Biochemist: A tryptophan flanked by two tyrosines marks this helical site on a tail fiber assembly protein from Enterobacteriaceae. What suits it in an 88-residue minibinder?

The target is: MEDFKGTKGNWLYSKETGTIRGDGGLLAELLINGSEDDNGALMAAAPELLEALQLTEKAMAEGRNVTYPEWYGVINKARSAINKALGKE

The starting binder is: MSEEIKKLAKKLKELIDELENTDLSGLSPDEKRNAHIMIEVAKILVKFADIVLKAPDDPKIFKELAISGLKQAIRQLTSIIEEARAKS

Backbone model:
């Protein structure tokens, strides 16, 4: 299983400061360009997007051995990651 | 990798449409539920592919996982369509 090499844990984008923060503090400061909040939301969702994509790909590879509750769990996690990436969280 | 993701996503979109228009009446209730779940998963993978394609300089791992997932979904939907048509 390929490990995420970035800062572990959830990342958060702050519209007030234009920054992304994680477990160890400041990760990035967004340049103001009219899209910084959309860019920040997407970047802050990177750990969740990677995790959800890995889980989805794994479930697809396991196929019929995946139970329906496990499929619903994978689907819900993916929807949550997408919503965060799109700023709907 | 981006051109491959575009081709796979296009193919998967076509298979989603095809499966949504395929007669499933010959499938068991569990097989029908699996088909509906796989449609939802495939739609999610198309959205992931779109996100991966729009992210500048994204890590190689995102593209590799997108390609793998899209290929698996294409195989799954193709198999479901073929089974449904054989049983209709």
């Amino acid at each position: 299983m390929e490990d995420f090499k970035g800062t572990k844990g959830n990342w958060l984008y702050s519209k007030e400061t234009g920054t992304i923060r994680g477990d160890g503090g400041l990760l990035a400061e967004l340049l103001i360009n009219g899209s910084e909040d959309d860019n920040g939301a997407l970047m802050a969702a990177a750990p969740e997007l990677l995790e959800a994509l890995q889980l989805t790909e794994k479930a697809m590879a396991e196929g019929r051995n995946v139970t329906y509750p496990e499929w619903y769990g994978v689907i819900n996690k993916a929807r949550s990651a997408i919503n965060k990436a799109l700023g709907k969280e | 990798m981006s051109e491959e993701i575009k081709k796979l996503a296009k193919k998967l979109k076509e298979l989603i449409d095809e499966l949504e228009n395929t007669d499933l009446s010959g499938l068991s209730p569990d097989e029908k539920r699996n088909a509906h779940i796989m449609i939802e998963v495939a739609k999610i993978l198309v959205k992931f592919a779109d996100i991966v394609l729009k992210a500048p300089d994204d890590p190689k791992i995102f593209k590799e996982l997108a390609i793998s997932g899209l290929k698996q979904a294409i195989r799954q939907l193709t198999s479901i369509i073929e089974e449904a048509r054989a049983k209709s």

Structural biologist: Every structure and binding outcome here is computed, and none is measured. Each candidate edits the best design so far and is compared with it.

Biochemist: Binder Asp30 and Arg33 both touch target Tyr68. Would Asp30Pro + Arg33Glu outcompete the start?

Structural biologist: Plausibly not; they are predicted to be evenly matched, so the start stays. Pro30 keeps the backbone hydrogen bond to Tyr68, while Glu33 rests against that ring and hydrogen-bonds to target Tyr72.

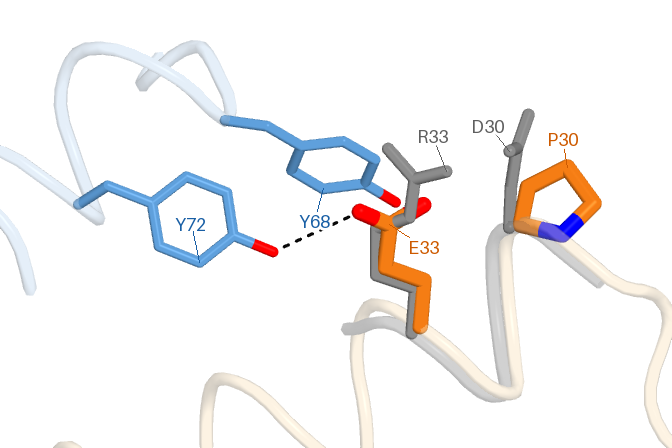
Asp30Pro + Arg33Glu beside target Tyr68 and Tyr72, with old side chains gray, new ones orange and target residues blue. Dashes in these pictures mark polar contacts in a single prediction; the text counts only contacts that most of the models share.

Biochemist: Binder Asn34 grazes target Tyr68, and binder Phe62 lies against target Ala46, Leu49 and Leu50. What happens with Asn34Phe + Phe62Trp?

Structural biologist: Predicted binding increases greatly, and both edits carry forward. Phe34 meets target Gly63, Arg64 and Trp71, while Trp62 keeps the same partners. The new ring at 34 probably buries more surface, though neither edit is tested alone.

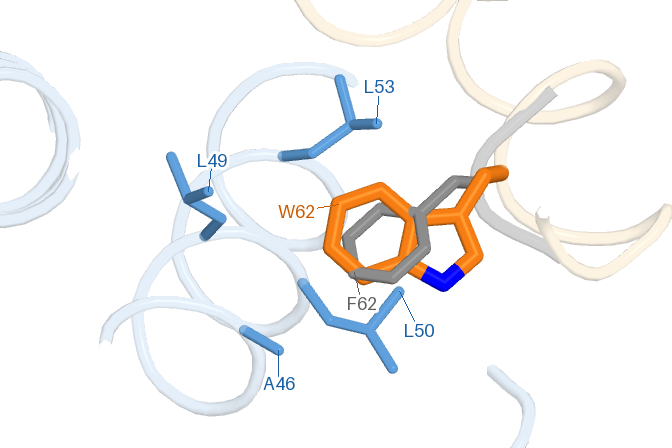
Phe62Trp beside target Ala46, Leu49, Leu50 and Leu53.

Biochemist: Binder Ile37 touches target Tyr68, Trp71 and Tyr72; binder Ile44 touches target Ile75 and Ala78. Does binding survive Ile37Phe + Ile44Met intact?

Structural biologist: No, it is predicted to weaken sharply. The complex cannot be modelled reliably, so there are no contacts to explain why.

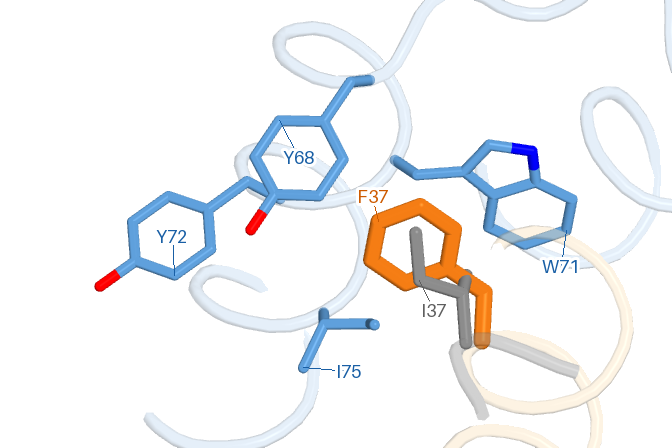
Ile37Phe beside target Tyr68, Trp71, Tyr72 and Ile75.

Biochemist: Binder Asp30 hydrogen-bonds to target Tyr68, and binder Gln76 to the backbone of target Met60. Does Asp30Pro + Gln76Glu bind more tightly?

Structural biologist: No, modelled binding is weaker. Pro30 retains only the backbone bond, and Glu76 leaves Met60 for a salt bridge with target Arg64. Since proline is tolerated in the first candidate, that trade is the likelier cause.

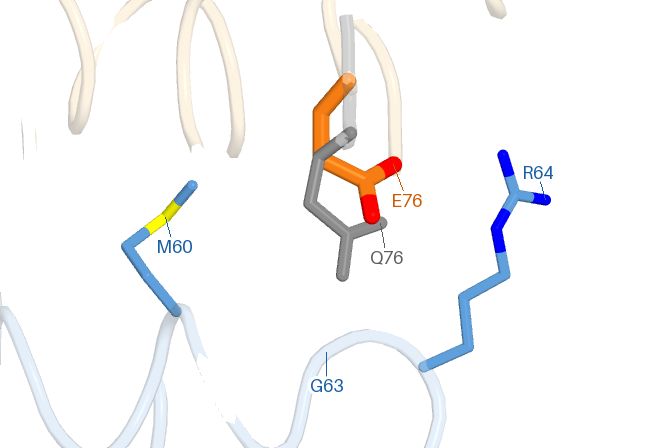
Gln76Glu beside target Met60, Gly63 and Arg64.

Biochemist: Binder Asp57, in a loop, has no steady partner, while binder Trp62 covers target Ala46, Leu49 and Leu50. Is Asp57Phe + Trp62Phe deleterious?

Structural biologist: No, it is predicted to be advantageous, and both edits stay. Phe57 reaches target Met43, binder Pro56 gains target Asn39 and Leu42, and Phe62 covers the same patch as tryptophan. Extending nonpolar contact into the loop may be what helps.

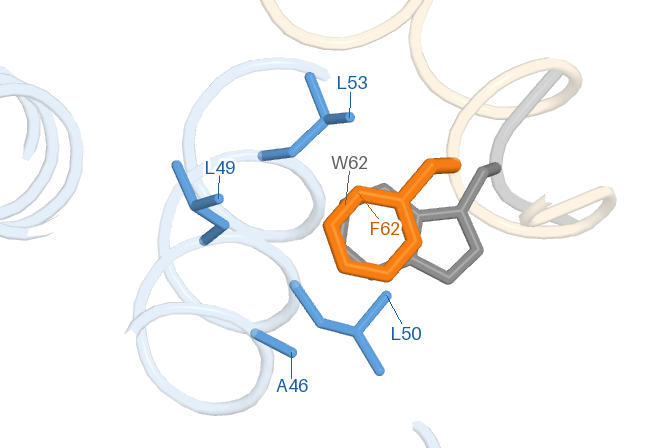
Trp62Phe beside target Ala46, Leu49, Leu50 and Leu53.

Biochemist: Binder Ile37 sits among the target's three aromatic residues, and binder Val41 touches target Met60, Trp71 and Ile75. Would Ile37Leu + Val41Phe outcompete the best design so far?

Structural biologist: No, it is expected to lose. Leu37 keeps those partners and Phe41 adds target Thr56 and Val74. More contact need not mean better fit, and this region may prefer compact, beta-branched side chains.

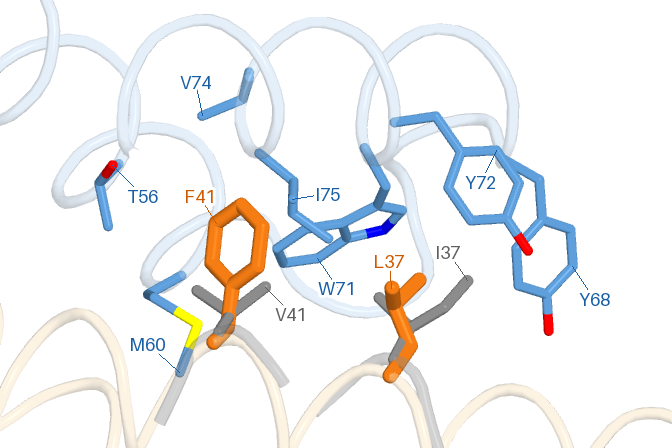
Ile37Leu + Val41Phe beside target Thr56, Met60, Trp71 and Val74.

Biochemist: Binder Gly69 hardly reaches target Glu57 and Met60; binder Gln72 rests on target Met60 and Ala61. What does Gly69Asn + Gln72Leu do?

Structural biologist: Predicted binding stays put, so neither is kept. Asn69 adds hydrogen bonding, including to the backbone of target Leu53, and Leu72 adds Glu57. Binder Leu45 and Ala73 lose Met60, perhaps cancelling those gains.

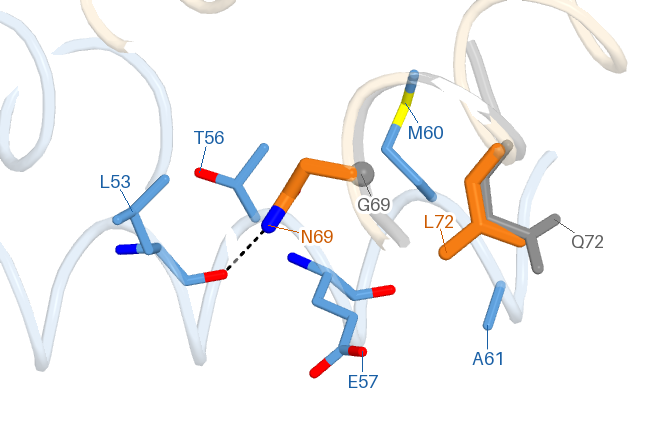
Gly69Asn + Gln72Leu beside target Leu53, Glu57, Met60 and Ala61.

Biochemist: Binder Leu45 touches target Thr56 and Met60; binder Phe48 touches target Leu49, Ala52, Leu53, Ala78 and Ile82. Does binding survive Leu45Val + Phe48Leu?

Structural biologist: Yes, and it improves in the prediction, so both carry forward. Val45 only brushes Thr56, and Leu48 keeps Ala52, Leu53 and Ile82. Binder Val52 and Phe62 now reach target Leu53, suggesting that smaller side chains let the helices settle together.

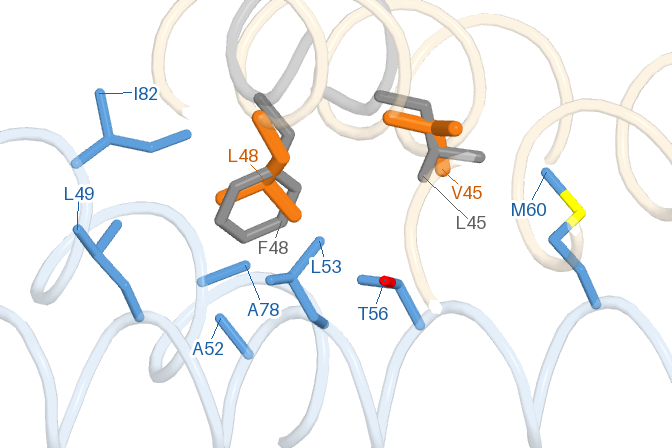
Leu45Val + Phe48Leu beside target Ala52, Leu53, Thr56 and Ile82.

Biochemist: Binder Ala73 touches target Met60, and binder Glu83 forms a salt bridge with target Arg64. Does Ala73Tyr + Glu83Asp bind more tightly?

Structural biologist: No, computed binding is weaker. Tyr73 hydrogen-bonds to the backbone of target Thr56, but Asp83 loses the bridge, and binder Phe34, Val41 and Val52 shed contacts. The bulky tyrosine may disturb the surrounding fit.

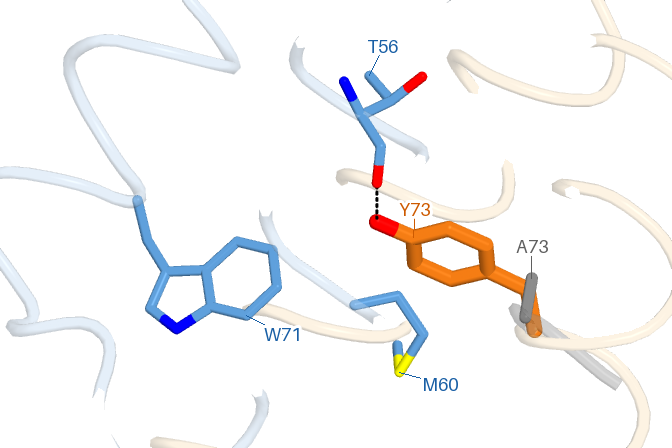
Ala73Tyr beside target Thr56, Met60 and Trp71.

Biochemist: Binder Arg33 contacts target Tyr68 and Tyr72; binder Met38 contacts target Met60 and Trp71. Is Arg33Ile + Met38Leu deleterious?

Structural biologist: No, it is predicted to be neutral, and is set aside. Ile33 keeps only Tyr68, and Leu38 only Met60. A new salt bridge from binder Glu31 to target Arg64 may compensate.

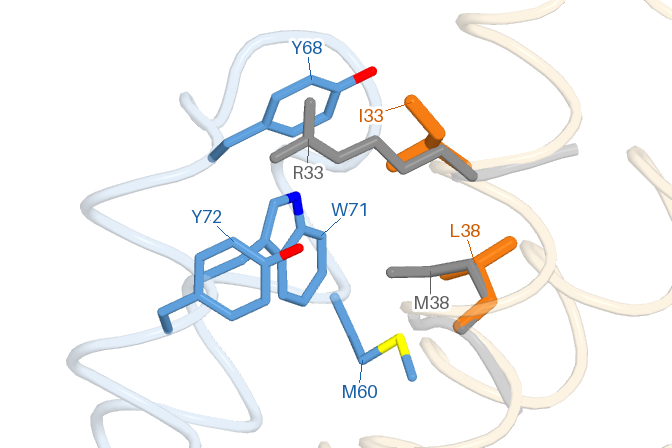
Arg33Ile + Met38Leu beside target Met60, Tyr68, Trp71 and Tyr72.

Biochemist: Binder Asp30 holds target Tyr68 through backbone and side chain, while binder Asp58 has no steady partner. Would Asp30Glu + Asp58Leu outcompete the best design so far?

Structural biologist: Yes, on the predictions it plausibly would, and both stay. Glu30 keeps just the backbone bond, and Leu58 skims target Ala46. In the binder's loop, Pro56 lets go while Ala55 gains target Leu42. These contacts don't clearly explain the improvement.

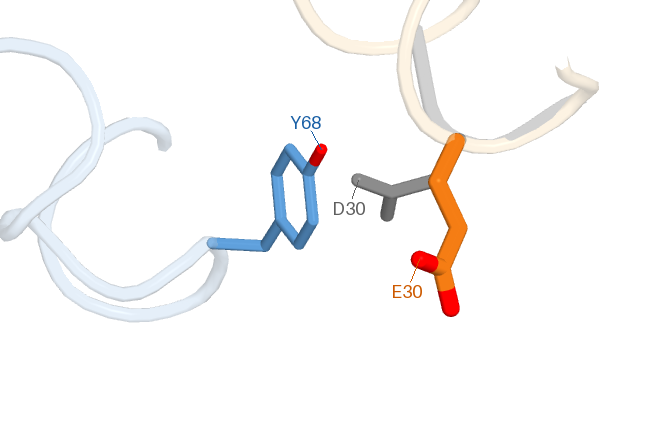
Asp30Glu beside target Tyr68.

Biochemist: Binder Leu48 nestles against target Ala52, Leu53 and Ile82; binder Phe57 covers target Leu42 and Met43. What happens with Leu48Tyr + Phe57Ile?

Structural biologist: Predicted binding decreases. Tyr48 hydrogen-bonds to the Leu53 backbone, but binder Ile51 and Val52 lose contacts, and Ile57 scarcely reaches its patch. Crowding at 48 and poorer coverage at 57 could both contribute.

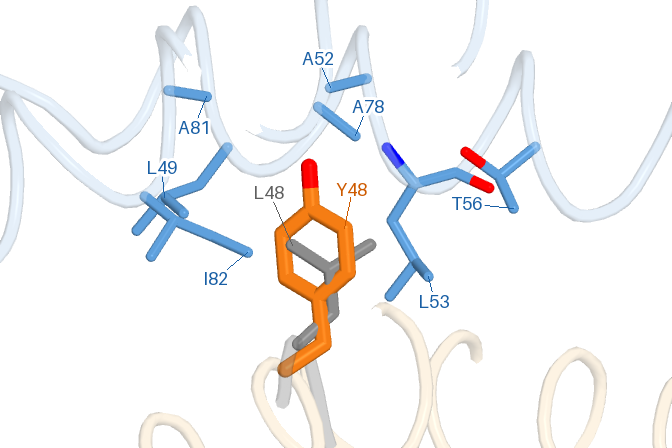
Leu48Tyr beside target Leu49, Ala52, Leu53 and Ile82.

Biochemist: Binder Met38 lies against target Met60 and Trp71, and binder Gly69 grazes target Glu57. Does binding survive Met38Leu + Gly69Arg intact?

Structural biologist: No, it weakens greatly in the model. Arg69 forms a salt bridge with Glu57 and presses on target Leu53 and Thr56, but Leu38 disengages and binder Val52, Phe62 and Leu65 lose contacts. Leu38 is tolerated in an earlier pairing, so I suspect the long, charged arginine fits poorly here.

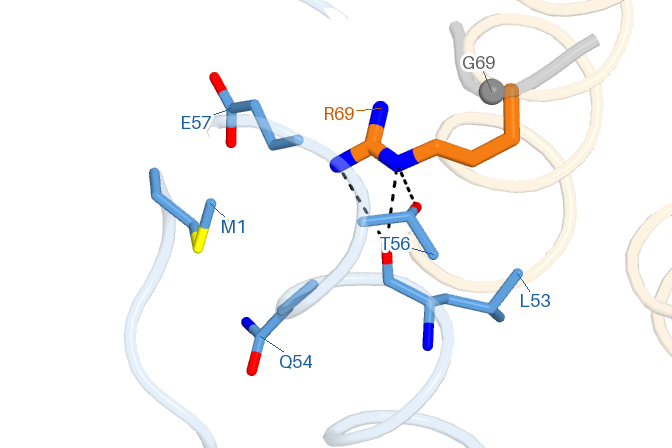
Gly69Arg beside target Leu53, Gln54, Thr56 and Glu57.

Biochemist: Binder Arg33 contacts target Tyr68 and Tyr72; binder Ile51 touches target Leu49, Ile82 and Ala85. Does Arg33Tyr + Ile51Val bind more tightly?

Structural biologist: No, predicted binding is essentially unchanged, and neither stays. Tyr33 reproduces arginine's contacts. Val51 keeps only Leu49, perhaps offset by binder Leu48 reaching target Thr56.

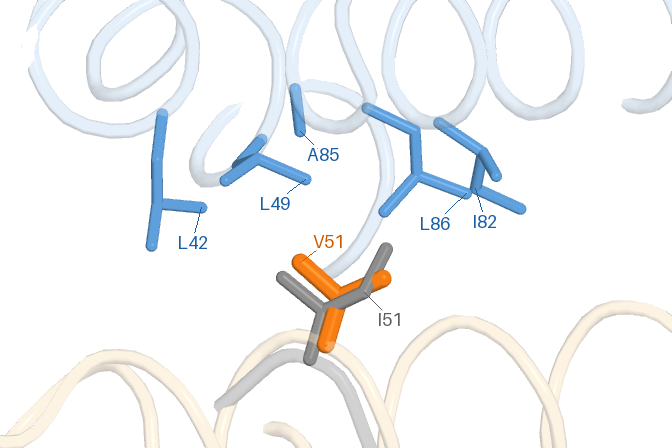
Ile51Val beside target Leu49, Ile82 and Ala85.

Biochemist: With binder Arg33 on those same tyrosines and binder Gln72 on target Met60 and Ala61, is Arg33Met + Gln72Pro deleterious?

Structural biologist: No, it is computed to be neutral, and is not kept. Met33 retains target Tyr68 and Pro72 both its partners, though binder Ser68 loses its hydrogen bond to target Glu57. Proline usually strains a helix, so this tolerance deserves caution.

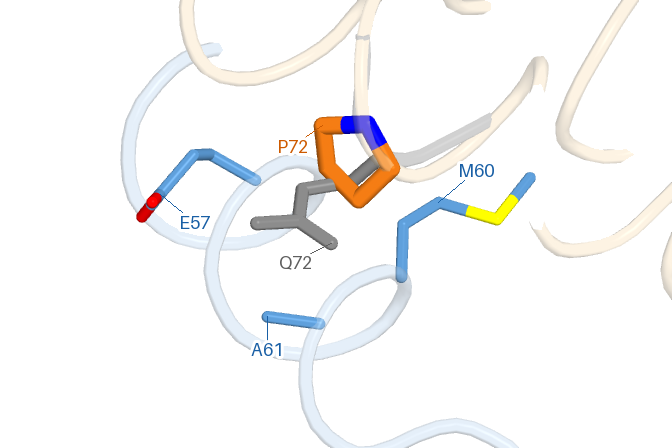
Gln72Pro beside target Glu57, Met60 and Ala61.

Biochemist: Binder Leu65 touches target Leu53 and Gln54, while binder Gly69 skims target Glu57. Would Leu65His + Gly69Met outcompete the best design so far?

Structural biologist: Plausibly not; the predictions look evenly matched, so nothing changes. His65 hydrogen-bonds to Gln54 and Glu57, and Met69 lies along target Leu53, Thr56 and Glu57. Binder Leu48 loses target Ala52 and Leu53, which may balance the gains.

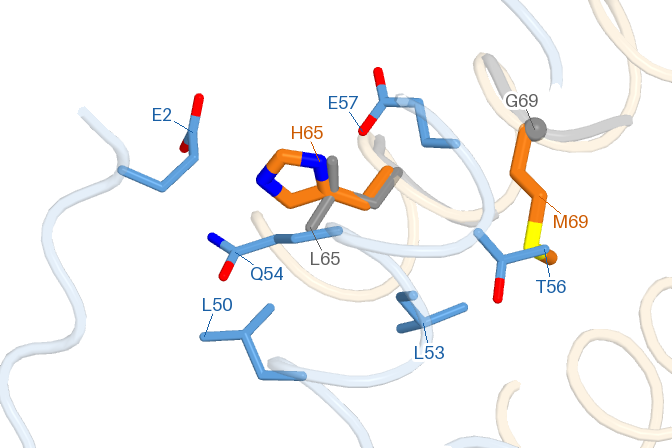
Leu65His + Gly69Met beside target Leu53, Gln54, Thr56 and Glu57.

Biochemist: Binder Ile37 meets target Tyr68, Trp71 and Tyr72; binder Arg75 hydrogen-bonds to the backbone of target Ala61. What does Ile37Val + Arg75Lys do?

Structural biologist: Modelled binding holds steady, and neither is adopted. Val37 loses Tyr72 and Lys75 has no lasting partner, while binder Phe34 gains a backbone hydrogen bond to Tyr68. The lost contacts seem dispensable or compensated.

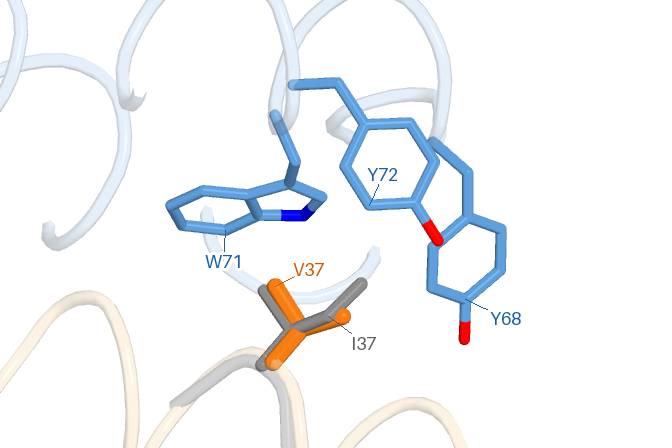
Ile37Val beside target Tyr68, Trp71 and Tyr72.

Biochemist: Binder Glu30 bonds through its backbone to target Tyr68, and binder Glu83 pairs with target Arg64. Does binding survive Glu30Phe + Glu83Trp?

Structural biologist: Yes, it is predicted to remain intact, though neither edit carries forward. Phe30 keeps the bond and leans on Tyr68, while Trp83 merely brushes Arg64. That salt bridge appears inessential.

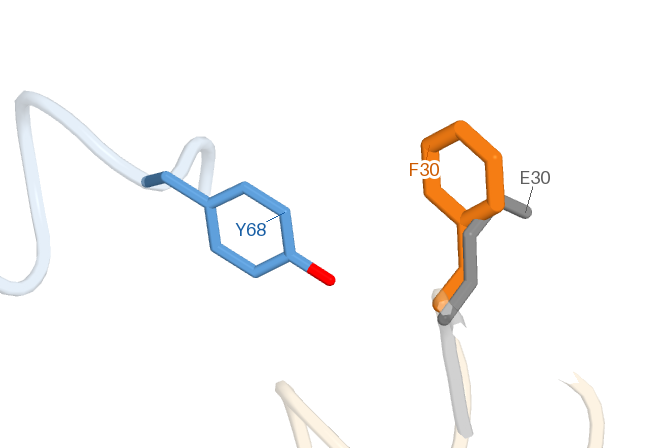
Glu30Phe beside target Tyr68.

Biochemist: Which design is best overall?

Structural biologist: The one carrying Asp30Glu + Asn34Phe + Leu45Val + Phe48Leu + Asp57Phe + Asp58Leu, with position 62 back to phenylalanine. It is predicted to bind far better than the start, through a confidently modelled interface.

Its sequence is: MSEEIKKLAKKLKELIDELENTDLSGLSPEEKRFAHIMIEVAKIVVKLADIVLKAPFLPKIFKELAISGLKQAIRQLTSIIEEARAKS

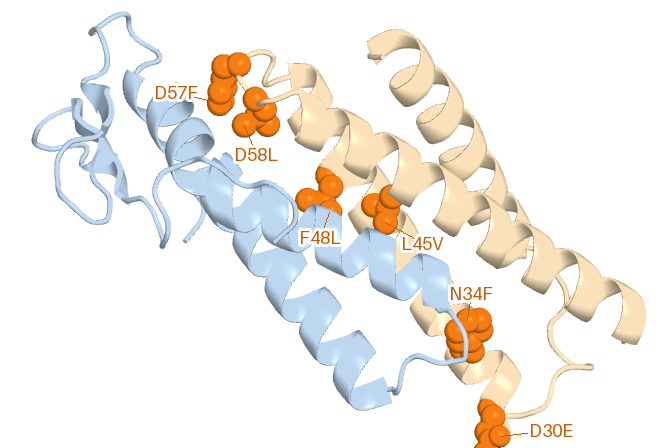
The final complex, with the target pale blue, the binder pale orange and side chains that differ from the start as orange spheres.

Biochemist: So what does this target want from a binder?

Structural biologist: The predictions favor a closely fitted, mostly nonpolar face on the binder's second and third helices, though paired edits leave individual credit uncertain. Around target Trp71, they favor an aromatic ring at binder position 34 and compact, beta-branched residues at 37 and 41. Near target Leu53 and Thr56, modest aliphatic side chains suit binder positions 45 and 48, with phenylalanine sufficient at 62. They also favor a hydrophobic binder loop, with Phe57 over target Leu42 and Met43, and binder Gln76 bonded to the backbone of target Met60. Binder positions 30, 33 and 72 tolerate variety.

Candidates with aromatic rings at binder positions 37, 41, 48 or 73 fare worse in the predictions, as do those with Arg69 or Glu76. A new salt bridge or hydrogen bond seems a poor trade when it disrupts the surrounding packing.